# Tuning a minibinder's interface with histone H2A

The target is histone H2A from an orb-weaver spider (Araneidae), and the sequence used may cover only one domain.

Target sequence: MPGKNSRTYVAPMFPVQEIHKQLKKIDKNIPASVAVFLAAAEEYLAAEIIEKAAAKSRQKGLSTIGVNEISEGIKADEDLNTLLGKSLQ

The starting design is a minibinder of 94 residues in four helices: SLKEEILKGFEEFKEKQESYSEEEKEEILEAAEELSEEYKEIMKEAYREAGEGEGAEIIIGIPVFLHKFLIKAILLDKESFELIREFVEKKMNQ

Computed backbone of the complex, before any changes:
């Protein structure tokens, strides 16, 4: 079997060092672990949003993802809607 | 481990969130917008180098929106922080 089961968590693709540098502009004493958390949250949420929007695009027979599919994907998923549904407006 | 660092980040974010005065909260709100614009340029560069091209504007919009949303929500709103914490912990355990 390919290495599917040999992987646990891959480091966030998002730029932790740049995020920490940004956060220090608002609070110079902010720990680096806060930037790690923010990067991880962004990566998990973005991946989930794209997955749900792609499913909506496929349901419609579309070859692309638009704002409508993003909005619909978020609203149809209980966890994403709870977190983000109000902010889509 | 990375998982431990993320969980440490949850607790340290919570402590920071509880420490800010109303004036500091206003500064954070203004900063969040500026930081998200800077982040947009970083993500545009990253996606362009990966060959995602001009069709990536919607896809770039997602992480930029999330960056602004998370800075504002997590730093300023305990309820949003707890919901995001629960979401991330669930995903780490899948």
């Amino acid at each position: 079997m390919p290495g599917k089961n040999s992987r646990t968590y891959v480091a966030p693709m998002f730029p932790v060092q740049e995020i920490h540098k940004q956060l220090k502009k608002i609070d110079k004493n902010i720990p680096a672990s806060v930037a790690v958390f923010l990067a991880a949250a962004e990566e998990y949420l973005a991946a989930e949003i794209i997955e749900k929007a792609a499913a909506k695009s496929r349901q419609k027979g579309l070859s692309t993802i638009g704002v409508n599919e993003i909005s619909e994907g978020i609203k149809a998923d209980e966890d994403l809607n709870t977190l983000l549904g109000k902010s889509l407006q | 481990s990375l998982k431990e660092e993320i969980l440490k980040g949850f607790e340290e974010f919570k402590e920071k969130q509880e420490s800010y005065s109303e004036e500091e909260k206003e500064e954070i709100l203004e900063a969040a917008e500026e930081l998200s614009e800077e982040y947009k340029e970083i993500m545009k560069e990253a996606y362009r180098e990966a060959g995602e091209g001009e069709g990536a504007e919607i896809i770039i919009g997602i992480p930029v929106f999330l960056h602004k949303f998370l800075i504002k929500a997590i730093l300023l709103d305990k309820e949003s922080f707890e919901l995001i914490r629960e979401f991330v912990e669930k995903k780490m355990n899948q």

Binder helix 1 lies along the target's Ser33, Val34 and Phe37, while helix 2 runs past the target's Pro15, Gln22 and Ile26. Helix 3 sets hydrophobic side chains against the target's Leu45, Ala46 and Ile49, and helix 4 covers the target's Tyr44 and reaches its acidic Glu48 and Asp79.

All structures and outcomes here are computed, with the effect of each change inferred from how a model rates the predicted interface. Each variant is made from the best design so far, the current lead, and compared with it.

## 1. L2A/K16L

The binder's Leu2 only grazes target Val36, while its Lys16 forms a salt bridge with target Asp27 and rests on Ile30.

The pair is predicted to be neutral, so the starting design stays the current lead. Ala2 makes no lasting contact, and Leu16 keeps target Ile30 but gives up the salt bridge. That charge pair seems to contribute little, as is common near solvent.

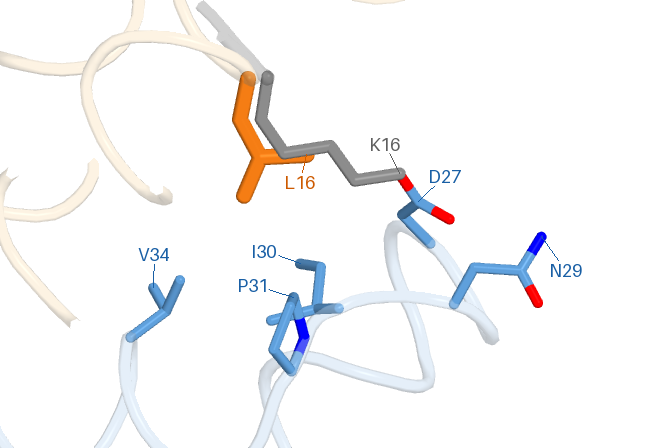
K16L with target Asp27, Ile30 and Pro31, showing the old side chain in gray, the new one in orange and target residues in blue. In every panel, a dashed line is a polar contact in that particular model; a bond that most other predictions lack is treated as absent in the text.

## 2. I59T/L70Y

In binder helix 3, Ile59 has no regular partner, whereas Leu70 nestles among the target's Leu38, Ala41, Glu42 and Leu45.

Computed binding goes down, and the variant is dropped. Thr59 remains unengaged. Tyr70 keeps the same neighbors and adds a hydrogen bond to the backbone of target Ala41, but binder Ile84 leaves target Phe37. A large, polar-tipped ring may fit this site poorly, although threonine could also unsettle the helix.

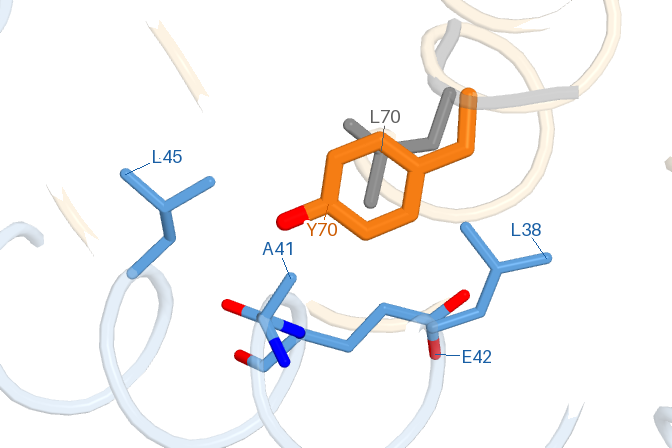
L70Y among target Leu38, Ala41, Glu42 and Leu45.

## 3. F10A/A46I

The binder's Phe10 leans on target Phe37, and its Ala46 has no consistent contact.

This variant scores above the starting design and becomes the current lead. Ala10 still meets target Phe37, although binder Ile84 loses it, and Ile46 now reaches target Pro15. The longer side chain may help by covering that nonpolar loop residue, or removing the ring may ease crowding. The two effects cannot be separated.

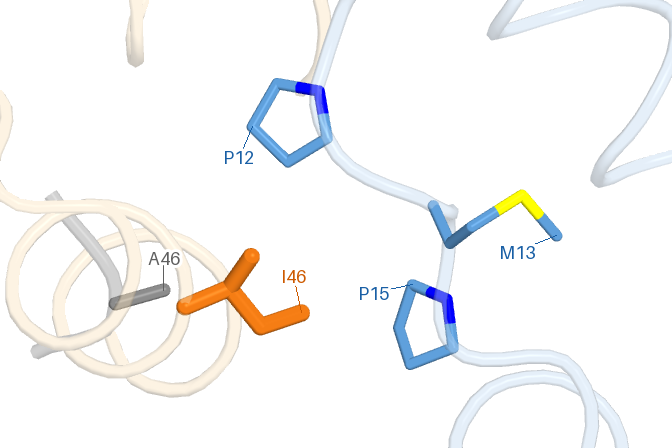
A46I beside target Pro12, Met13 and Pro15.

## 4. F13I/K91Y

Binder Phe13 sits against target Val34 and Phe37. Binder Lys91 lies along target Tyr44 and pairs with the charge of Glu48.

Together the swaps are predicted to be beneficial, and both are carried forward. Ile13 keeps the same partners, while Tyr91 touches target Arg7, Tyr44 and Glu48. Binder Ile74 gains target Leu38, and binder Ile84 regains target Phe37. A smaller residue at 13 may let the helices settle closer, though the new tyrosine could also contribute.

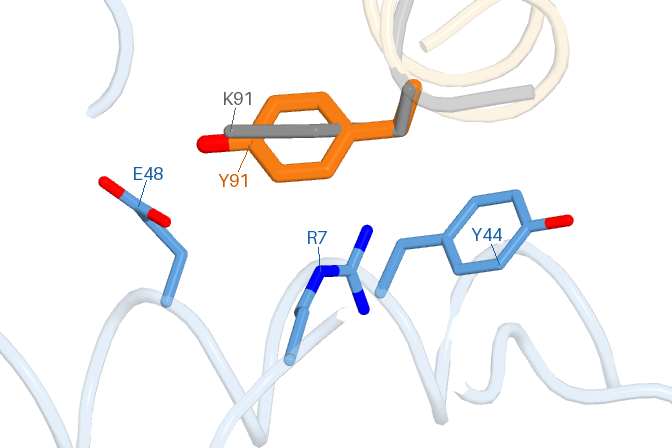
K91Y with target Arg7, Tyr44 and Glu48.

## 5. I62V/V88L

Binder Ile62 contacts the target's Ala46, Ile49, Ile50 and Ile70, and binder Val88 contacts the target's Phe37, Ala41 and Tyr44.

Computed binding hardly moves, and neither swap is kept. Val62 no longer reaches target Ile50 or Ile70, while Leu88 adds target Ala40. Binder Ile58 picks up target Ile70, which suggests that neighbors can compensate for modest changes in aliphatic size.

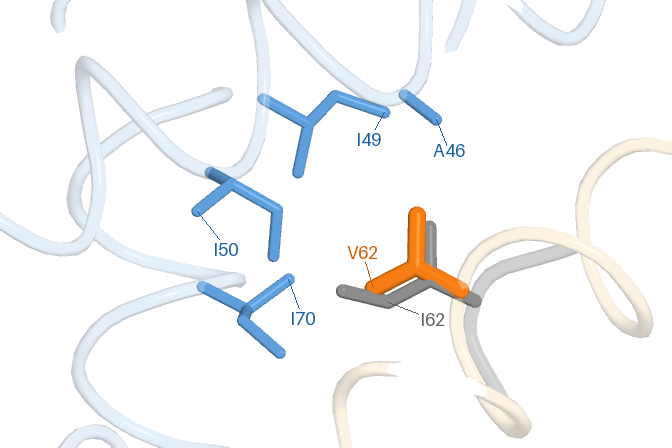
I62V against target Ala46, Ile49, Ile50 and Ile70.

## 6. L35I/Y91R

Binder Leu35 rests on target Gln22 and Ile26, with a backbone hydrogen bond to the former. Binder Tyr91 meets target Arg7, Tyr44 and Glu48.

The variant scores level with the current lead, which stays. Ile35 retains the packing without the hydrogen bond. Arg91 keeps target Tyr44 and forms salt bridges with Glu48 and Asp79, so charge pairing may be a fair exchange for aromatic surface.

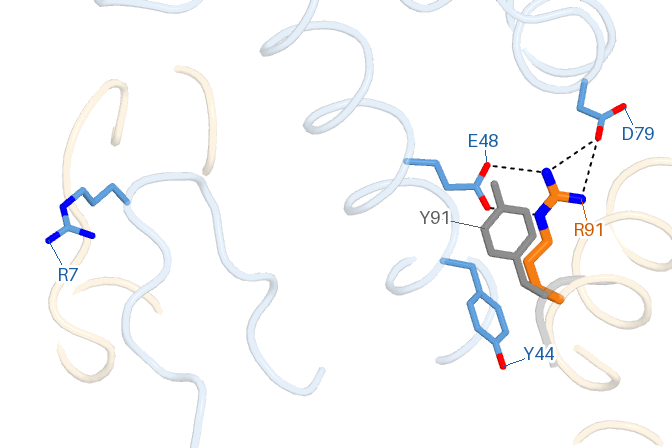
Y91R near target Arg7, Tyr44, Glu48 and Asp79.

## 7. I13L/M92L

The binder's Ile13 lies on target Val34 and Phe37, and its Met92 just brushes target Tyr44.

The predicted effect is neutral, leaving the current lead in place. Leu13 has the same partners as isoleucine, and Leu92 settles against target Tyr44. Position 13 appears to accept either branching pattern.

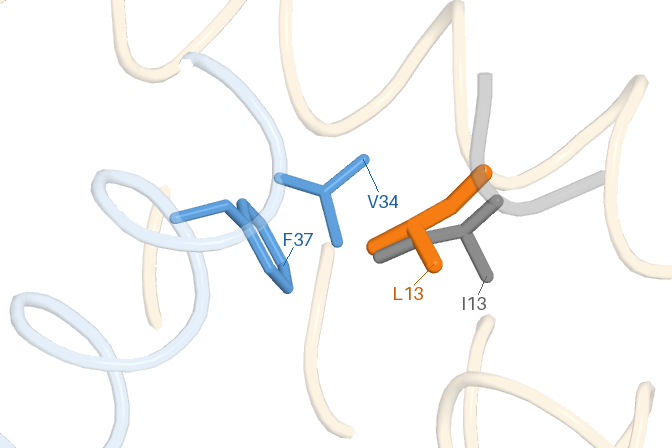
I13L against target Val34 and Phe37.

## 8. K8E/I84T

Binder Lys8 touches target Ser33, while binder Ile84 spans target Phe37 and Leu83.

Predicted binding is about the same, so the swaps are set aside. Glu8 still meets target Ser33, an uncharged partner that probably tolerates either charge. Thr84 keeps target Phe37 but loses Leu83, which binder Phe69 now contacts, perhaps offsetting the loss.

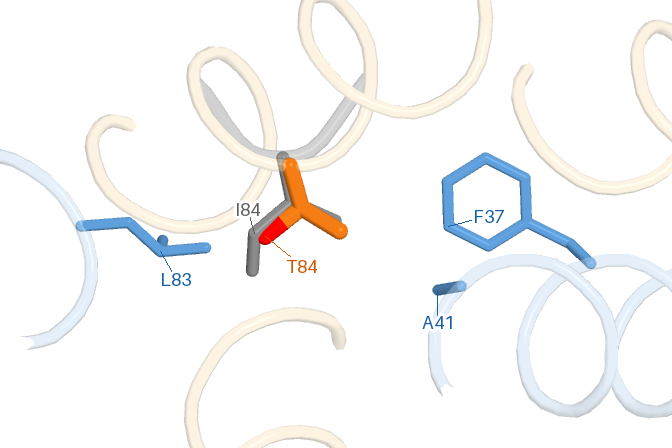
I84T with target Phe37, Ala41 and Leu83.

## 9. Y39R/F87Y

Binder Tyr39 lies against target Pro15, Ile19 and Glu42 and hydrogen-bonds to that glutamate. Binder Phe87 covers target Tyr44, Leu45 and Leu83.

These swaps are predicted to weaken binding and are discarded. Arg39 touches only target Phe14, while Tyr87 keeps its neighbors and adds target Asp79 and Leu80. Losing both the packing and the hydrogen bond at 39 is a plausible cause, but a hydroxyl among leucines at 87 could also be costly.

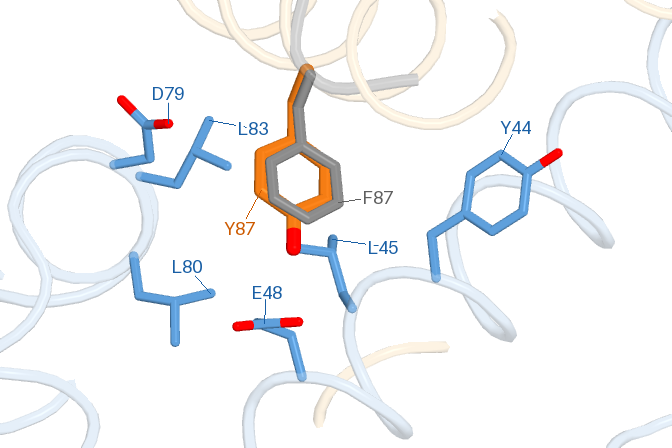
F87Y among target Tyr44, Leu45, Asp79, Leu80 and Leu83.

## 10. K16V/Y39H

Binder Lys16 has its salt bridge to target Asp27, and binder Tyr39 its contacts with target Pro15, Ile19 and Glu42.

The result is a predicted tie, and the current lead stands. Val16 only skims the target. His39 loses target Pro15 and Ile19 but preserves the hydrogen bond to Glu42. Set beside the arginine variant, this hints that the bond matters more than the surrounding packing, though the accompanying swaps differ.

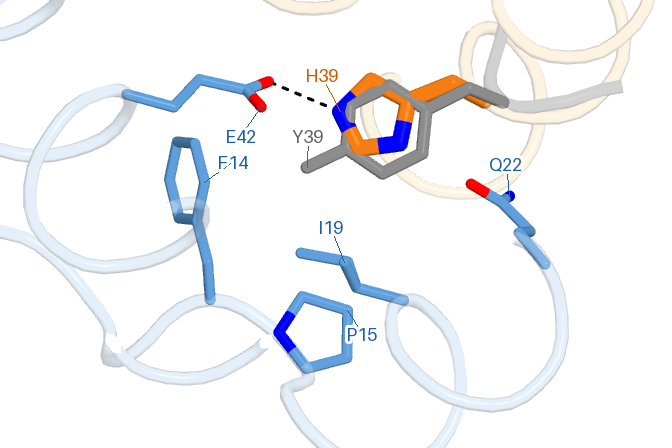
Y39H with target Pro15, Ile19 and Glu42.

## 11. L2F/G9Q

Both binder residues make only glancing contact: Leu2 with target Val36, and Gly9 with target Ser33, Val34 and Phe37.

The variant scores below the current lead and is not kept. Phe2 finds no stable partner. Gln9 presses on target Ser33, while binder Glu5 loses target Ser33 and Val36, and binder Ile6 loses target Ala40. A long side chain where glycine had none may push helix 1 away.

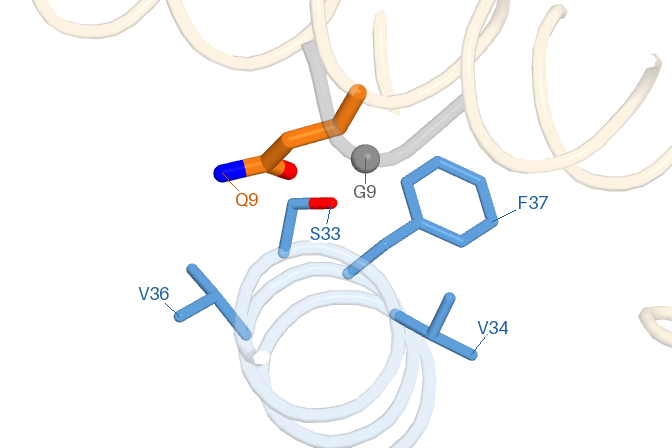
G9Q facing target Ser33, Val34, Val36 and Phe37.

## 12. V88Y/K90Y

Binder Val88 fits against target Phe37, Ala41 and Tyr44, and binder Lys90 forms a salt bridge with target Asp79.

The combination is predicted to be deleterious and goes no further. Tyr88 touches target Ala40 and Tyr44 but loses Phe37 and Ala41, and Tyr90 has no lasting contact. Since leucine is tolerated at 88, tyrosine may be too bulky there. The missing salt bridge is another possible cause.

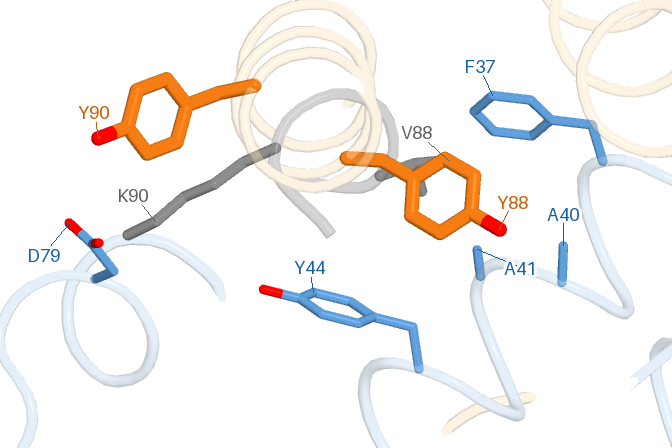
V88Y/K90Y with target Phe37, Ala40, Ala41, Tyr44 and Asp79.

## 13. E5V/Y91R

Binder Glu5 rests on target Ser33 and Val36, and binder Tyr91 on target Arg7, Tyr44 and Glu48.

Computed binding holds steady, so the current lead is unchanged. Val5 keeps the same partners, implying that its position needs no charge. Arg91 again lies on target Tyr44 and pairs with Glu48 and Asp79, supporting arginine as an alternative to tyrosine.

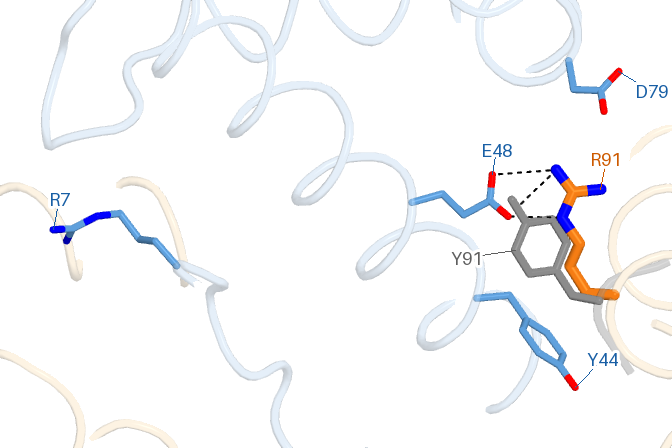
Y91R beside target Arg7, Tyr44, Glu48 and Asp79.

## 14. L2V/L66Q

Binder Leu2 is at the fringe near target Val36, whereas binder Leu66 sits among target Leu45, Ala46, Ile49 and Leu84.

Predicted binding weakens, and both swaps are rejected. Val2 now reaches target Tyr9, Ala11 and Pro12. Gln66 trades its hydrophobic contacts for a hydrogen bond to the backbone of target Glu42. This trade is the likelier cause, since an amide sheds water at a cost that a nonpolar site rarely repays.

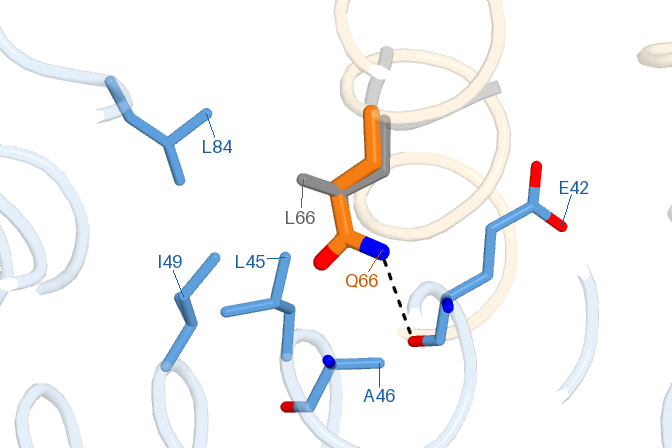
L66Q among target Glu42, Leu45, Ala46, Ile49 and Leu84.

## 15. L2E/I84V

The binder's Leu2 lightly touches target Val36, and its Ile84 contacts target Phe37 and Leu83.

This pair scores on a par with the current lead and is not adopted. Glu2 stays unengaged, and Val84 retains both partners. A slightly smaller hydrophobic residue seems sufficient at 84.

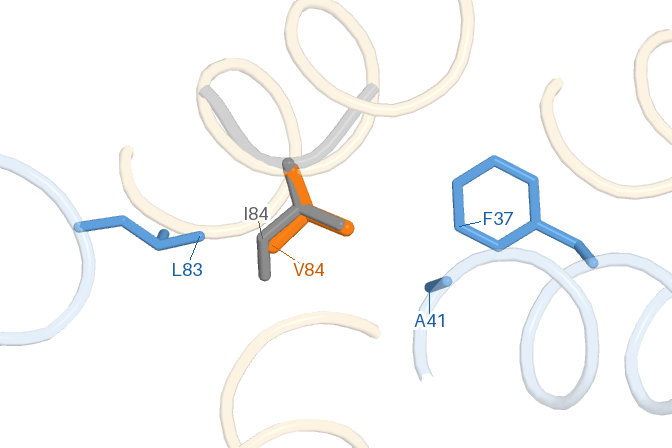
I84V beside target Phe37, Ala41 and Leu83.

## 16. Y20H/I59L

From a binder loop, Tyr20 touches and hydrogen-bonds to target Asp27. Binder Ile59 scarcely reaches target Ile50.

The swaps are predicted to be neutral, and the current lead remains. Neither His20 nor Leu59 keeps a regular contact. As with the swaps at 16, one link to target Asp27 appears dispensable.

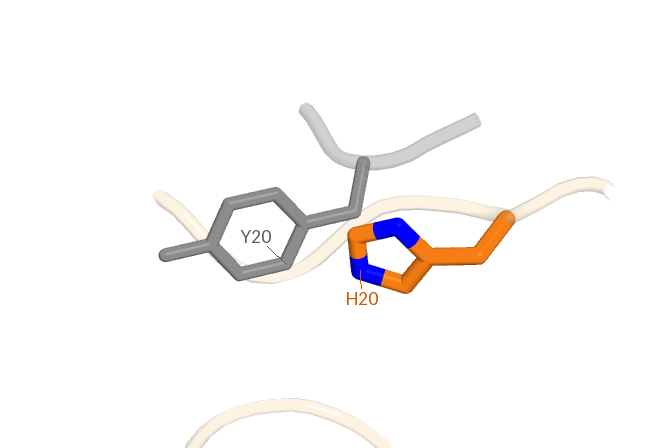
Y20H with the old binder laid onto the new pose, and no target residue near enough to draw.

## 17. I42K/P63Q

Binder Ile42 lies against the acidic target Glu18, and binder Pro63, within helix 3, rests on target Phe14.

Computed binding goes up, making this variant the current lead. Lys42 forms a salt bridge with target Glu18 and lies along Phe14, while Gln63 hydrogen-bonds to the backbone of target Pro12. Binder Tyr39 also gains target Phe14. Better polar matching may explain the gain, and removing a proline may steady the helix, but neither swap is tested alone.

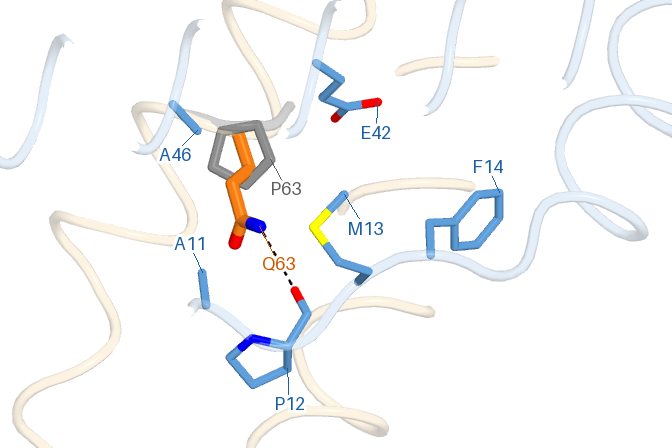
P63Q near target Ala11, Pro12, Met13 and Phe14.

## The final design

The best design is variant 17, which carries F10A/F13I/I42K/A46I/P63Q/K91Y. It scores far above the starting design, and its interface is predicted with confidence.

Final sequence: SLKEEILKGAEEIKEKQESYSEEEKEEILEAAEELSEEYKEKMKEIYREAGEGEGAEIIIGIQVFLHKFLIKAILLDKESFELIREFVEKYMNQ

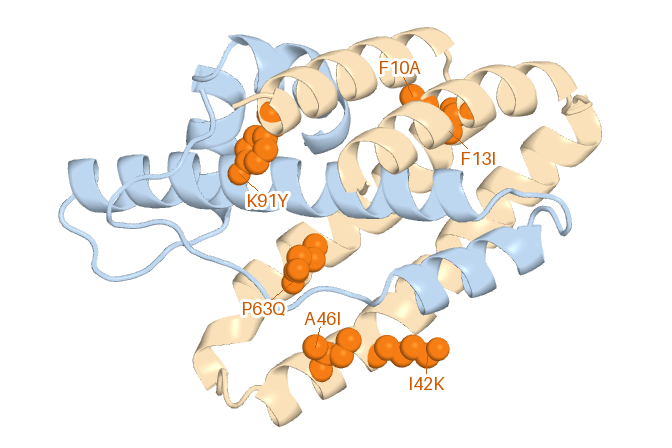
The final complex, with the target in pale blue, the binder in pale orange and side chains that differ from the start as orange spheres.

## What this target wants from a binder

The predictions favor an aliphatic center, with binder Leu66 and Leu70 on the target helix running from Leu38 to Ile49. Around target Phe37 they favor small or medium side chains: glycine at binder position 9, alanine at 10, isoleucine or leucine at 13, and valine or leucine at 88. Beside target Tyr44, binder Phe87 and either tyrosine or arginine at 91 fit well.

Near the target's loop from Pro12 to Pro15, the favored binder combines Ile46 for packing, Gln63 for a bond to the target backbone, and Lys42 opposite target Glu18. Tyrosine or histidine at binder position 39 maintains a hydrogen bond to target Glu42. Binder positions 5, 8, 16 and 20 appear more permissive.

Because the swaps come in pairs, individual preferences remain inferences. With that caution, the predictions argue against glutamine at binder position 9 or 66, tyrosine at 70 or 88, and arginine at 39, and against giving up the salt bridge from binder Lys90 to target Asp79.